# Substitutions in an antibody Fv directed at a Micrococcales plasmid stabilization protein

The binder covers a surface of a Micrococcales plasmid stabilization protein centred on a loop that mixes acidic and hydrophobic side chains. A helix and neighbouring strands border this loop, adding nonpolar patches and several positive charges.

Target sequence: MPRPLRTTEYTILLANRAAEQGWRDVVATQRNAVAAAWDRLTTDPLTEDLACHALRGELGVVTHSGRQWVRRQFELKRGARIWSTVDEETRTVHVLAVHTHHLNATK

Starting antibody Fv: VH: EVQLVQSGAEVKKPGESLKISCKGSGYTFTDYEIGWVRQMPGKGLEWMGIIDAYFELTRYSPSFQGQVTISADKSITTAYLQWSSLKASDTAMYYCARTMKSRRRSTLGLWGQGTLVTVSS VL: DIVMTQTPLSSPVTLGQPASISCRSSQSLVNDQGVNRLSWLQQRPGQPPRLLIYEASNRASGVPDRFSGSGAGTDFTLKISRVEAEDVGVYYCMQTLEYPITFGGGTKVEIK

A model of the two together, with the target as the first chain:
Amino acid sequence: MPRPLRTTEYTILLANRAAEQGWRDVVATQRNAVAAAWDRLTTDPLTEDLACHALRGELGVVTHSGRQWVRRQFELKRGARIWSTVDEETRTVHVLAVHTHHLNATK
Amino acid sequence: EVQLVQSGAEVKKPGESLKISCKGSGYTFTDYEIGWVRQMPGKGLEWMGIIDAYFELTRYSPSFQGQVTISADKSITTAYLQWSSLKASDTAMYYCARTMKSRRRSTLGLWGQGTLVTVSS
Amino acid sequence: DIVMTQTPLSSPVTLGQPASISCRSSQSLVNDQGVNRLSWLQQRPGQPPRLLIYEASNRASGVPDRFSGSGAGTDFTLKISRVEAEDVGVYYCMQTLEYPITFGGGTKVEIK
């Protein structure tokens, strides 16, 4: 059961079944890294640093719900990563994918 | 005062190992990233890589991947640059540099004093 | 990798006269927020690099107003309005748009 969110925090939504499975898989294999990612995504999901940043190029834009969004990546250990979009109006982080190992295309 | 203090100059022989340090003080160490930059004698600047000690992530320049190890010990607010087997071509000045902004991708705003490494027979 | 090309290689200048240094990048340095991720560093003889200008035109803390940066996209300029003896050294442009971070080759400013 996730902890209650503070009123200033973002809600994290796992947008599809594949993202839900990938999330469970990384929790099982690198729980502490995922906890750190959760804390960042709930408090400051628009951070631009080594771990958490917008993707560039053709990966940098995704369309869903009739809008274009900036696709963002949170890098975990061992090549795993979380792909998300941030809805500032609803204060929601939509997790679109959780990749459990290295992706060459995201270099 | 906010500063990066590097370990002292080193004189080594080819094949020896070496670990040099960069101690950050006057700020929250894990809120910023530390990069390493090489300057060979009489040459320009080359970025070697960067570390985020909070998330335990590193990124290397392709030119230095596999050649050096960047690490940090957050309990003593120190970043490290390490060679397992030095070459004469590693002779250079090595700088550490911190990002300007907390938890934001930004320029390298704070620089250490440098560590001269000399590798000769 | 983004290639950074600086000109001139050497800029001998009479004290009190202006100096101008050019930096050209192989691709645009503008990020998704419209910010140019271009910085200028000063390295005085025997000293570490020092940040002068960030985001193309913002002076870092403690940098005299005789230093100014301009330009956008792929073409950037550092100007020193009145060169002083303490301005002798090598100046580098640096891009921080993407990894690896890359530098220009440097411009040596010296008093003639």

Binder residues are marked HC (heavy chain) or LC (light chain), unmarked residues belong to the target, and numbering is sequential along each chain. All structures and effects are computed, and none is confirmed by experiment. Each step modifies the best design so far, the current lead, and its substitutions are kept only where stated.

## HC p.Glu33Lys, HC p.Arg104Lys and LC p.Tyr99Val

Lysines replace HC Glu33, which hydrogen-bonds to the Leu50 backbone near Asp49, and HC Arg104, which forms a salt bridge with Asp44. Valine replaces LC Tyr99, which grazes Leu50. Versus the starting design, this variant is predicted to be the weaker binder. No reliable pose emerges, so the loss of those polar contacts is only a possible cause.

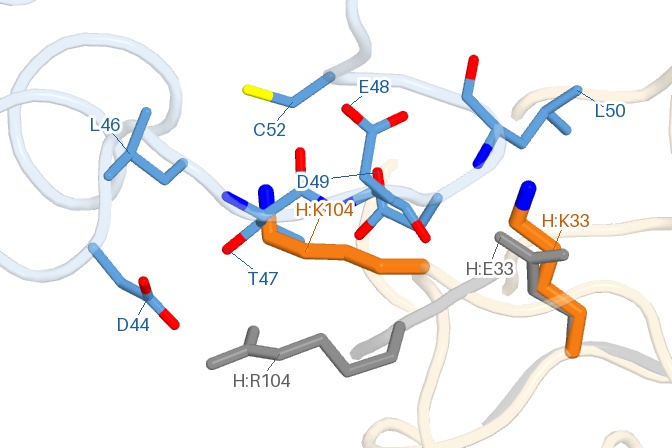
HC p.Glu33Lys and HC p.Arg104Lys are overlaid on the earlier pose near Asp44, Asp49 and Leu50, with old side chains gray, new ones orange and target residues blue. Dashes in these pictures mark polar contacts in a single prediction; the discussion ignores those that don't recur across predictions.

## HC p.Arg103Glu

This step reverses the charge of HC Arg103, which lies against the similarly charged Arg40. Relative to the current lead, predicted affinity is lowered. The variant cannot be placed with confidence. Glutamate might complement Arg40, but it may also be repelled by the nearby acidic loop.

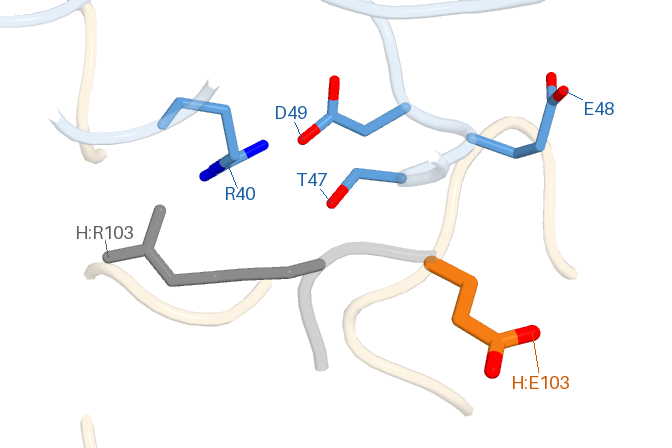
HC p.Arg103Glu is overlaid on the earlier pose beside Arg40, Glu48 and Asp49.

## HC p.Glu56Asp, HC p.Leu57Tyr and HC p.Arg105Leu

HC Glu56, paired with Lys77, is shortened, and HC Leu57, against Leu50, Ala51 and Glu75, is enlarged. HC Arg105, which shares a backbone hydrogen bond with Glu48, becomes leucine. As modelled, the combination appears to impair binding. Its geometry is uncertain, though aspartate may fall short of Lys77 and tyrosine may crowd its neighbours.

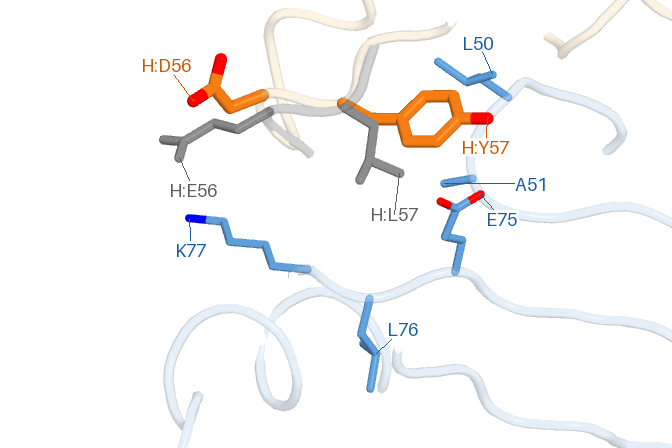
HC p.Leu57Tyr and HC p.Glu56Asp appear on the earlier pose with Leu50, Glu75 and Lys77.

## HC p.Asp52Thr, HC p.Glu56Gln and LC p.Leu97Tyr

Two acids are neutralized: HC Asp52, which touches Leu50 close to Asp49, and HC Glu56, the partner of Lys77. LC Leu97, which brushes Arg56, becomes tyrosine. The variant is probably a weaker binder than the current lead, according to the prediction. No dependable pose results, but losing the salt bridge could outweigh any relief of repulsion near Asp49.

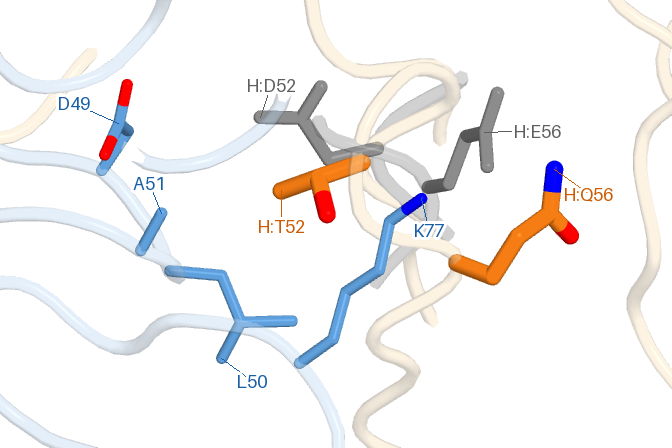
HC p.Asp52Thr and HC p.Glu56Gln are shown with Asp49, Leu50 and Lys77.

## HC p.Arg103Ile

Consider an uncharged, branched isoleucine in place of HC Arg103, the neighbour of Arg40. Predicted affinity is raised, and this variant becomes the current lead.

The isoleucine only skims Asp44 and Thr47, but contacts shift elsewhere. HC Glu33 now meets Asp49, HC Phe55 reaches Ala33, and HC Tyr54 hydrogen-bonds to the Asn32 backbone. HC Asp52 is no longer close to Asp49, while HC Arg59 loosens from Leu50 and HC Arg105 loses its backbone bond. Removing a positive charge near Arg40 without adding a negative one may let this design settle more favorably.

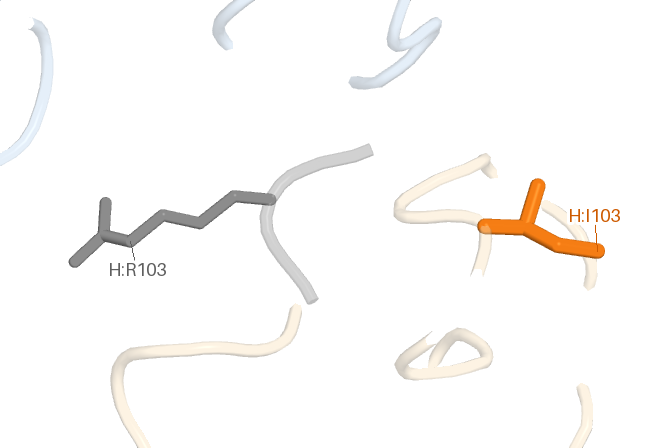
HC p.Arg103Ile is shown with the old binder laid onto the new pose and no target residue near enough to draw.

## HC p.Glu33Phe, HC p.Phe55Ala and HC p.Arg59Trp

Alanine replaces HC Phe55, which nestles among Ala33, Arg40, Ala51, Phe74 and Leu76. Aromatic rings replace HC Glu33, bonded to the Leu50 backbone, and HC Arg59, at the edge of Leu50. In the model, these changes appear to impair binding severely. The pose is unresolved; emptying a largely hydrophobic pocket is a plausible cost, although it is not tested alone.

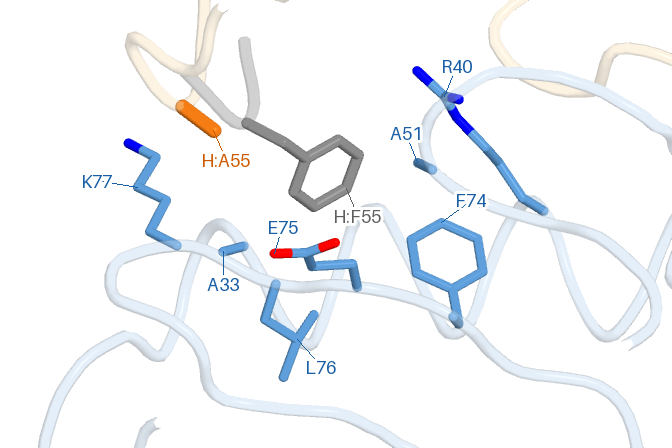
HC p.Phe55Ala is set on the earlier pose among Ala33, Arg40, Ala51, Phe74 and Leu76.

## HC p.Ile103Arg, LC p.Gln33Asn and LC p.Leu97Tyr

HC Ile103, lightly touching Asp44 and Thr47, reverts to arginine. LC Gln33, which rests on Leu46 and bonds to its backbone, is shortened, and LC Leu97, now without a steady partner, becomes tyrosine. Versus the current lead, this is predicted to be a much weaker binder. Renewed repulsion from Arg40 may contribute in this background, but there is no trustworthy pose to show it.

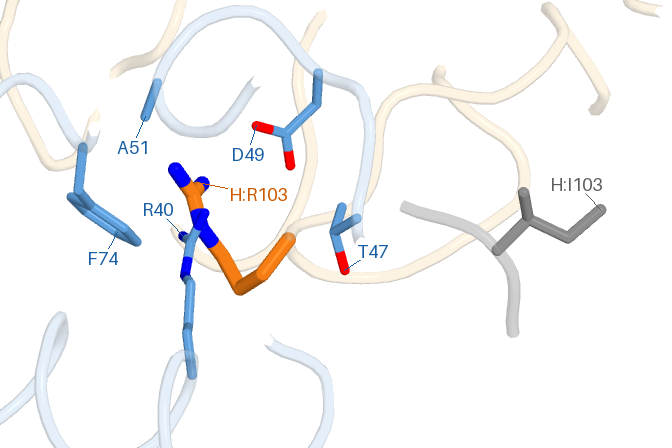
HC p.Ile103Arg is overlaid on the earlier pose near Arg40, Thr47 and Asp49.

## HC p.Glu33Lys, HC p.Arg104Gln and LC p.Glu98Trp

This step reverses the charge of HC Glu33, against Asp49 and Leu50, and neutralizes HC Arg104, which now lacks a stable contact. Tryptophan replaces LC Glu98, the salt-bridge partner of Arg56. Computed affinity is greatly lowered. The new contacts are unknown, but sacrificing both glutamates' polar interactions is a reasonable explanation.

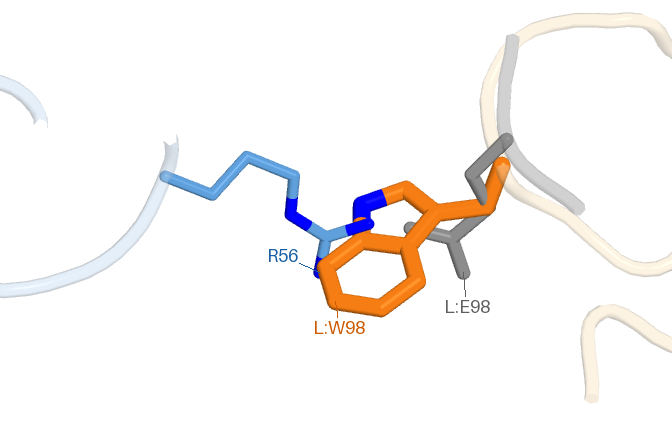
LC p.Glu98Trp appears on the earlier pose beside Arg56.

## HC p.Glu56Trp, HC p.Arg104Gln and LC p.Gln33Glu

HC Glu56, lying against Lys77, becomes tryptophan, and the unengaged HC Arg104 becomes glutamine. LC Gln33, bonded to the Leu46 backbone, becomes glutamate. The modelled effect is a marked impairment of binding. No pose is well defined. Glutamate cannot donate a hydrogen bond as an amide does, and tryptophan offers Lys77 no countercharge, so either might be responsible.

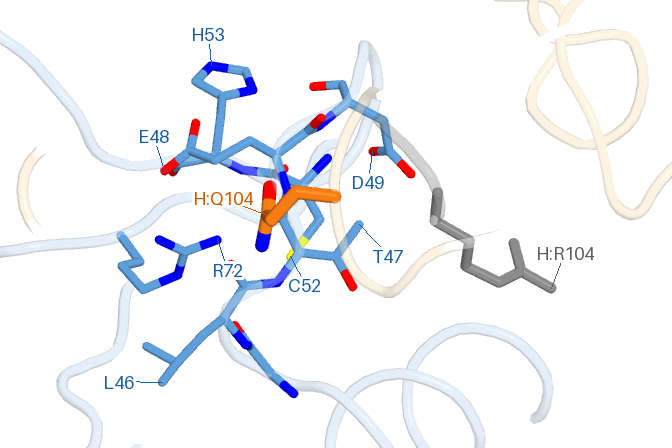
HC p.Arg104Gln is set on the earlier pose near Leu46, Thr47, Glu48 and Asp49.

## HC p.Leu57Trp, LC p.Arg37Lys and LC p.Glu98Asp

Tryptophan replaces HC Leu57 against Leu50, Ala51 and Glu75. Conservative substitutions alter LC Arg37, which grazes Glu48, and LC Glu98, which pairs with Arg56. The variant is expected to bind far more weakly than the current lead. Its placement is uncertain, but the indole may be too bulky and the shorter acid may reach Arg56 poorly.

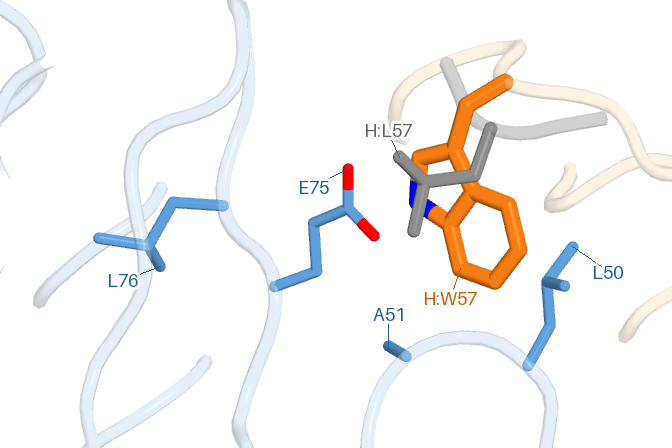
HC p.Leu57Trp is overlaid on the earlier pose with Leu50, Ala51 and Glu75.

## HC p.Arg105Ser

Consider serine in place of HC Arg105, which lies along Glu48. Relative to the current lead, predicted affinity is sharply lowered. No reliable pose is obtained. With isoleucine at HC position 103, the binder may depend on this long, positive side chain to engage the acidic loop.

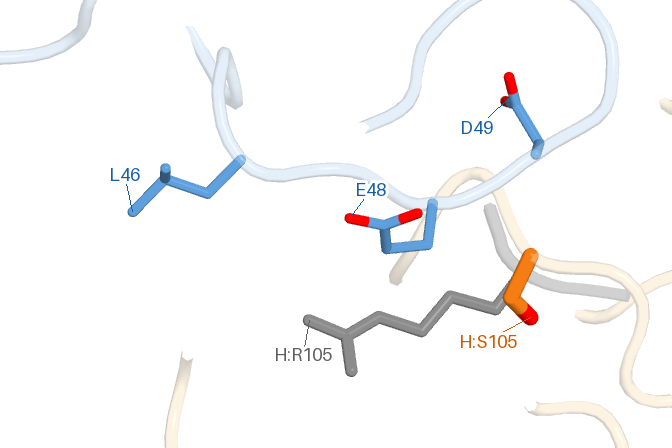
HC p.Arg105Ser appears on the earlier pose near Leu46, Glu48 and Asp49.

## HC p.Tyr54Lys, HC p.Ile103Arg and HC p.Arg105Ser

Lysine replaces HC Tyr54, which contacts Ala33, Ala36 and the Asn32 backbone. HC Ile103, skimming Asp44 and Thr47, becomes arginine, while HC Arg105, on Glu48, becomes serine. As modelled, the set appears to enhance binding, and all three substitutions are carried forward.

HC Lys54 rests on Ala36, HC Arg103 makes a backbone hydrogen bond with Thr47, and HC Ser105 lightly touches Thr47 and Glu48. HC Lys101 gains a salt bridge with Asp49, despite approaching Arg40. Two of these substitutions fare badly in earlier steps, which suggests that the positions are coupled: in effect moving the arginine along CDR-H3 may improve its fit. A contribution from HC Lys54 cannot be separated out.

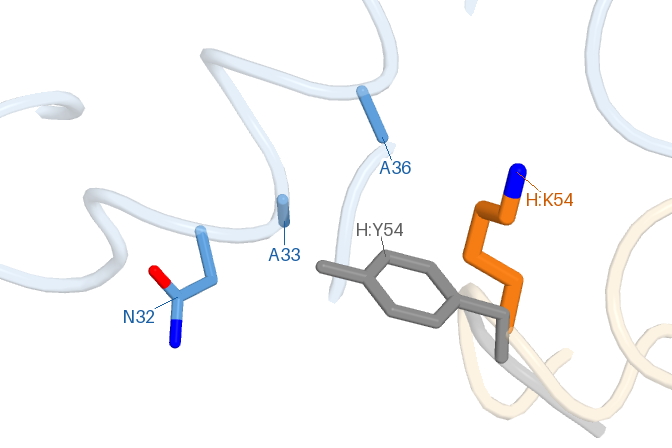
HC p.Tyr54Lys is shown with Asn32, Ala33 and Ala36.

## HC p.Ser105Arg, LC p.Tyr99Glu and LC p.Pro100Thr

HC Ser105, at the margin of Thr47 and Glu48, reverts to arginine. LC Tyr99, now packed against Leu50, becomes glutamate, and LC Pro100, with no steady contact, becomes threonine. Versus the current lead, the prediction is of a much weaker binder.

The arginine only grazes Glu48, and neither new LC residue engages the target. HC Lys101 loses packing against Asp49, as does LC Gln33 against Leu46. HC Arg59 gains contact with Leu50 and a salt bridge to Glu75, but nears Arg81. A looser hold on the central loop probably outweighs these gains.

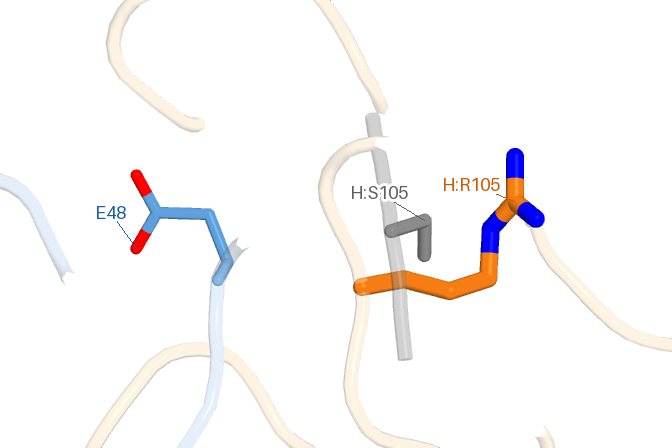
HC p.Ser105Arg is shown beside Glu48.

## LC p.Asp32Ser, LC p.Gln33Asn and LC p.Leu97Tyr

Serine replaces LC Asp32, which touches Val70 near the like-charged Glu48. LC Gln33, on Leu46, shortens to asparagine, and the unengaged LC Leu97 becomes tyrosine. Computed affinity is raised, making this variant the current lead.

LC Ser32 keeps the Val70 contact without the charge conflict, and LC Asn33 keeps the bond to the Leu46 backbone, though not the packing. LC Tyr97 lies against Arg56 and makes a backbone hydrogen bond with it. HC Arg103 and HC Ser106 gain bonds to the backbones of Thr47 and Glu48, respectively. Reduced repulsion and added packing plausibly help, but the asparagine and tyrosine also occur in poorer variants, so context seems to matter.

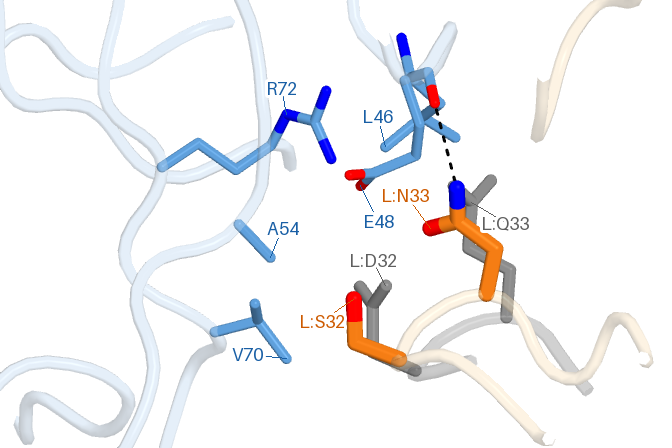
LC p.Asp32Ser and LC p.Gln33Asn are shown with Leu46, Glu48 and Val70.

## HC p.Leu57Ala, HC p.Arg103Thr and LC p.Tyr99Leu

Smaller residues replace HC Leu57 and LC Tyr99, which both contact Leu50, and HC Arg103, which bonds to Thr47 through the backbone. In the model, binding appears strongly impaired. The pose is undetermined, but trimming two neighbours of Leu50 could leave that hydrophobic side chain poorly covered.

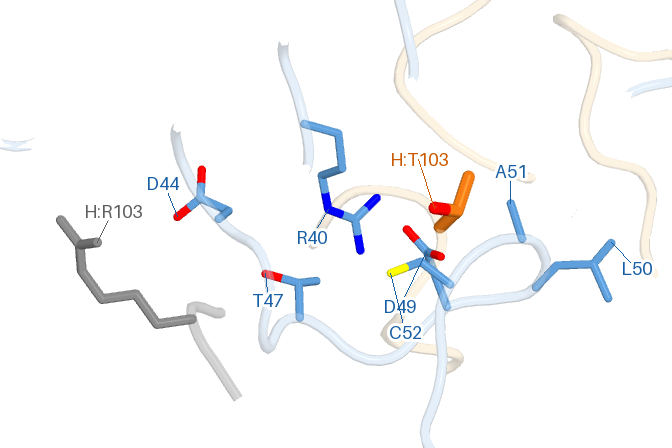
HC p.Arg103Thr is set on the earlier pose near Arg40, Asp44 and Thr47.

## HC p.Ser105Arg, HC p.Thr107Val and LC p.Tyr97Leu

HC Ser105, brushing Thr47 and Glu48, and LC Tyr97, against Arg56, return to their starting identities. HC Thr107, without a stable partner, becomes valine. This variant is predicted to be far weaker than the current lead.

HC Arg105 forms a salt bridge with Glu48 but approaches Arg56, and HC Lys101 loses its bridge to Asp49. LC Leu97 retains only the backbone bond to Arg56, while HC Val107 stays unengaged. The new ion pair apparently fails to repay the lost contacts.

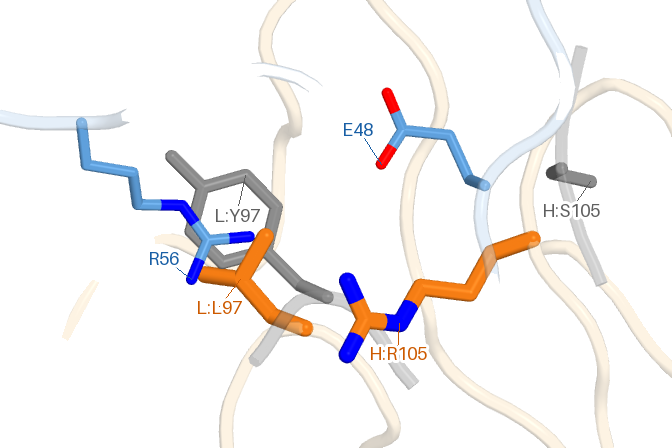
HC p.Ser105Arg and LC p.Tyr97Leu are shown with Glu48 and Arg56.

## HC p.Arg103Lys, LC p.Asn31Ser and LC p.Tyr99Phe

Consider mild changes to HC Arg103, bonded to Thr47, LC Asn31, grazing Glu48, and LC Tyr99, against Leu50. Predicted affinity is lowered. LC Phe99 still covers Leu50, but HC Lys103 only skims Asp44, Leu46 and Thr47. LC Ser31 has no steady contact, and LC Asn33 loses its bond to Leu46. The missing hydrogen bonds are a likely cause.

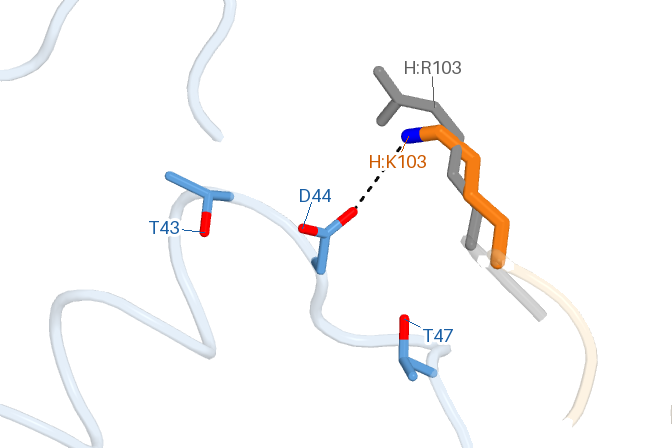
HC p.Arg103Lys is shown with Thr43, Asp44 and Thr47.

## HC p.Glu56Asp, LC p.Glu98Tyr and LC p.Tyr99Leu

HC Glu56, paired with Lys77, is shortened. LC Glu98, now only brushing Arg56, becomes tyrosine, and LC Tyr99, on Leu50, becomes leucine. The modelled combination appears to impair binding greatly. Without a reliable pose, a strained salt bridge and poorer coverage of Leu50 remain conjectures.

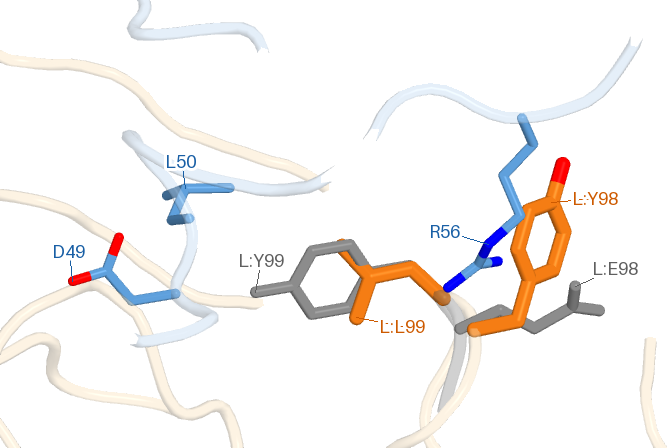
LC p.Tyr99Leu and LC p.Glu98Tyr appear on the earlier pose with Asp49, Leu50 and Arg56.

## The resulting design and the preferences of the target

The best design overall carries HC p.Tyr54Lys, HC p.Arg105Ser, LC p.Asp32Ser, LC p.Gln33Asn and LC p.Leu97Tyr. It is predicted to bind far better than the start, with a confidently modelled interface.

Its sequence: VH: EVQLVQSGAEVKKPGESLKISCKGSGYTFTDYEIGWVRQMPGKGLEWMGIIDAKFELTRYSPSFQGQVTISADKSITTAYLQWSSLKASDTAMYYCARTMKSRRSSTLGLWGQGTLVTVSS VL: DIVMTQTPLSSPVTLGQPASISCRSSQSLVNSNGVNRLSWLQQRPGQPPRLLIYEASNRASGVPDRFSGSGAGTDFTLKISRVEAEDVGVYYCMQTYEYPITFGGGTKVEIK

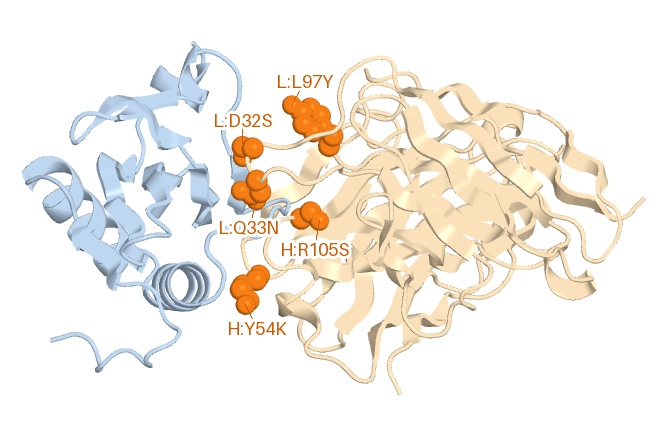
The whole complex shows the target in pale blue and the binder in pale orange, with side chains that differ from the start as orange spheres.

The predictions favor hydrophobic cover for Leu50, supplied by HC Ile50, HC Leu57 and an aromatic ring at LC position 99, with HC Phe55 seated among Ala33, Ala36, Ala51, Phe74 and Leu76. They also favor hydrogen bonds along the loop from Leu46 to Leu50, made by HC Glu33, HC Ser102, HC Arg103, HC Ser106 and LC Asn33. Around these, the preferred design pairs HC Lys101 with Asp49 and HC Glu56 with Lys77, lays LC Tyr97 against Arg56, and keeps LC position 32 small and neutral near Glu48.

Because most substitutions are tested in groups, individual preferences remain inferences. The predictions disfavor variants that resize HC Leu57, remove the rings of HC Phe55 or LC Tyr99, or replace HC Glu33 or HC Glu56. HC positions 103 and 105 are best chosen together, avoiding an acid at the first or arginine at both, and the favored pairing, seen alongside HC Lys54, is HC Arg103 with HC Ser105.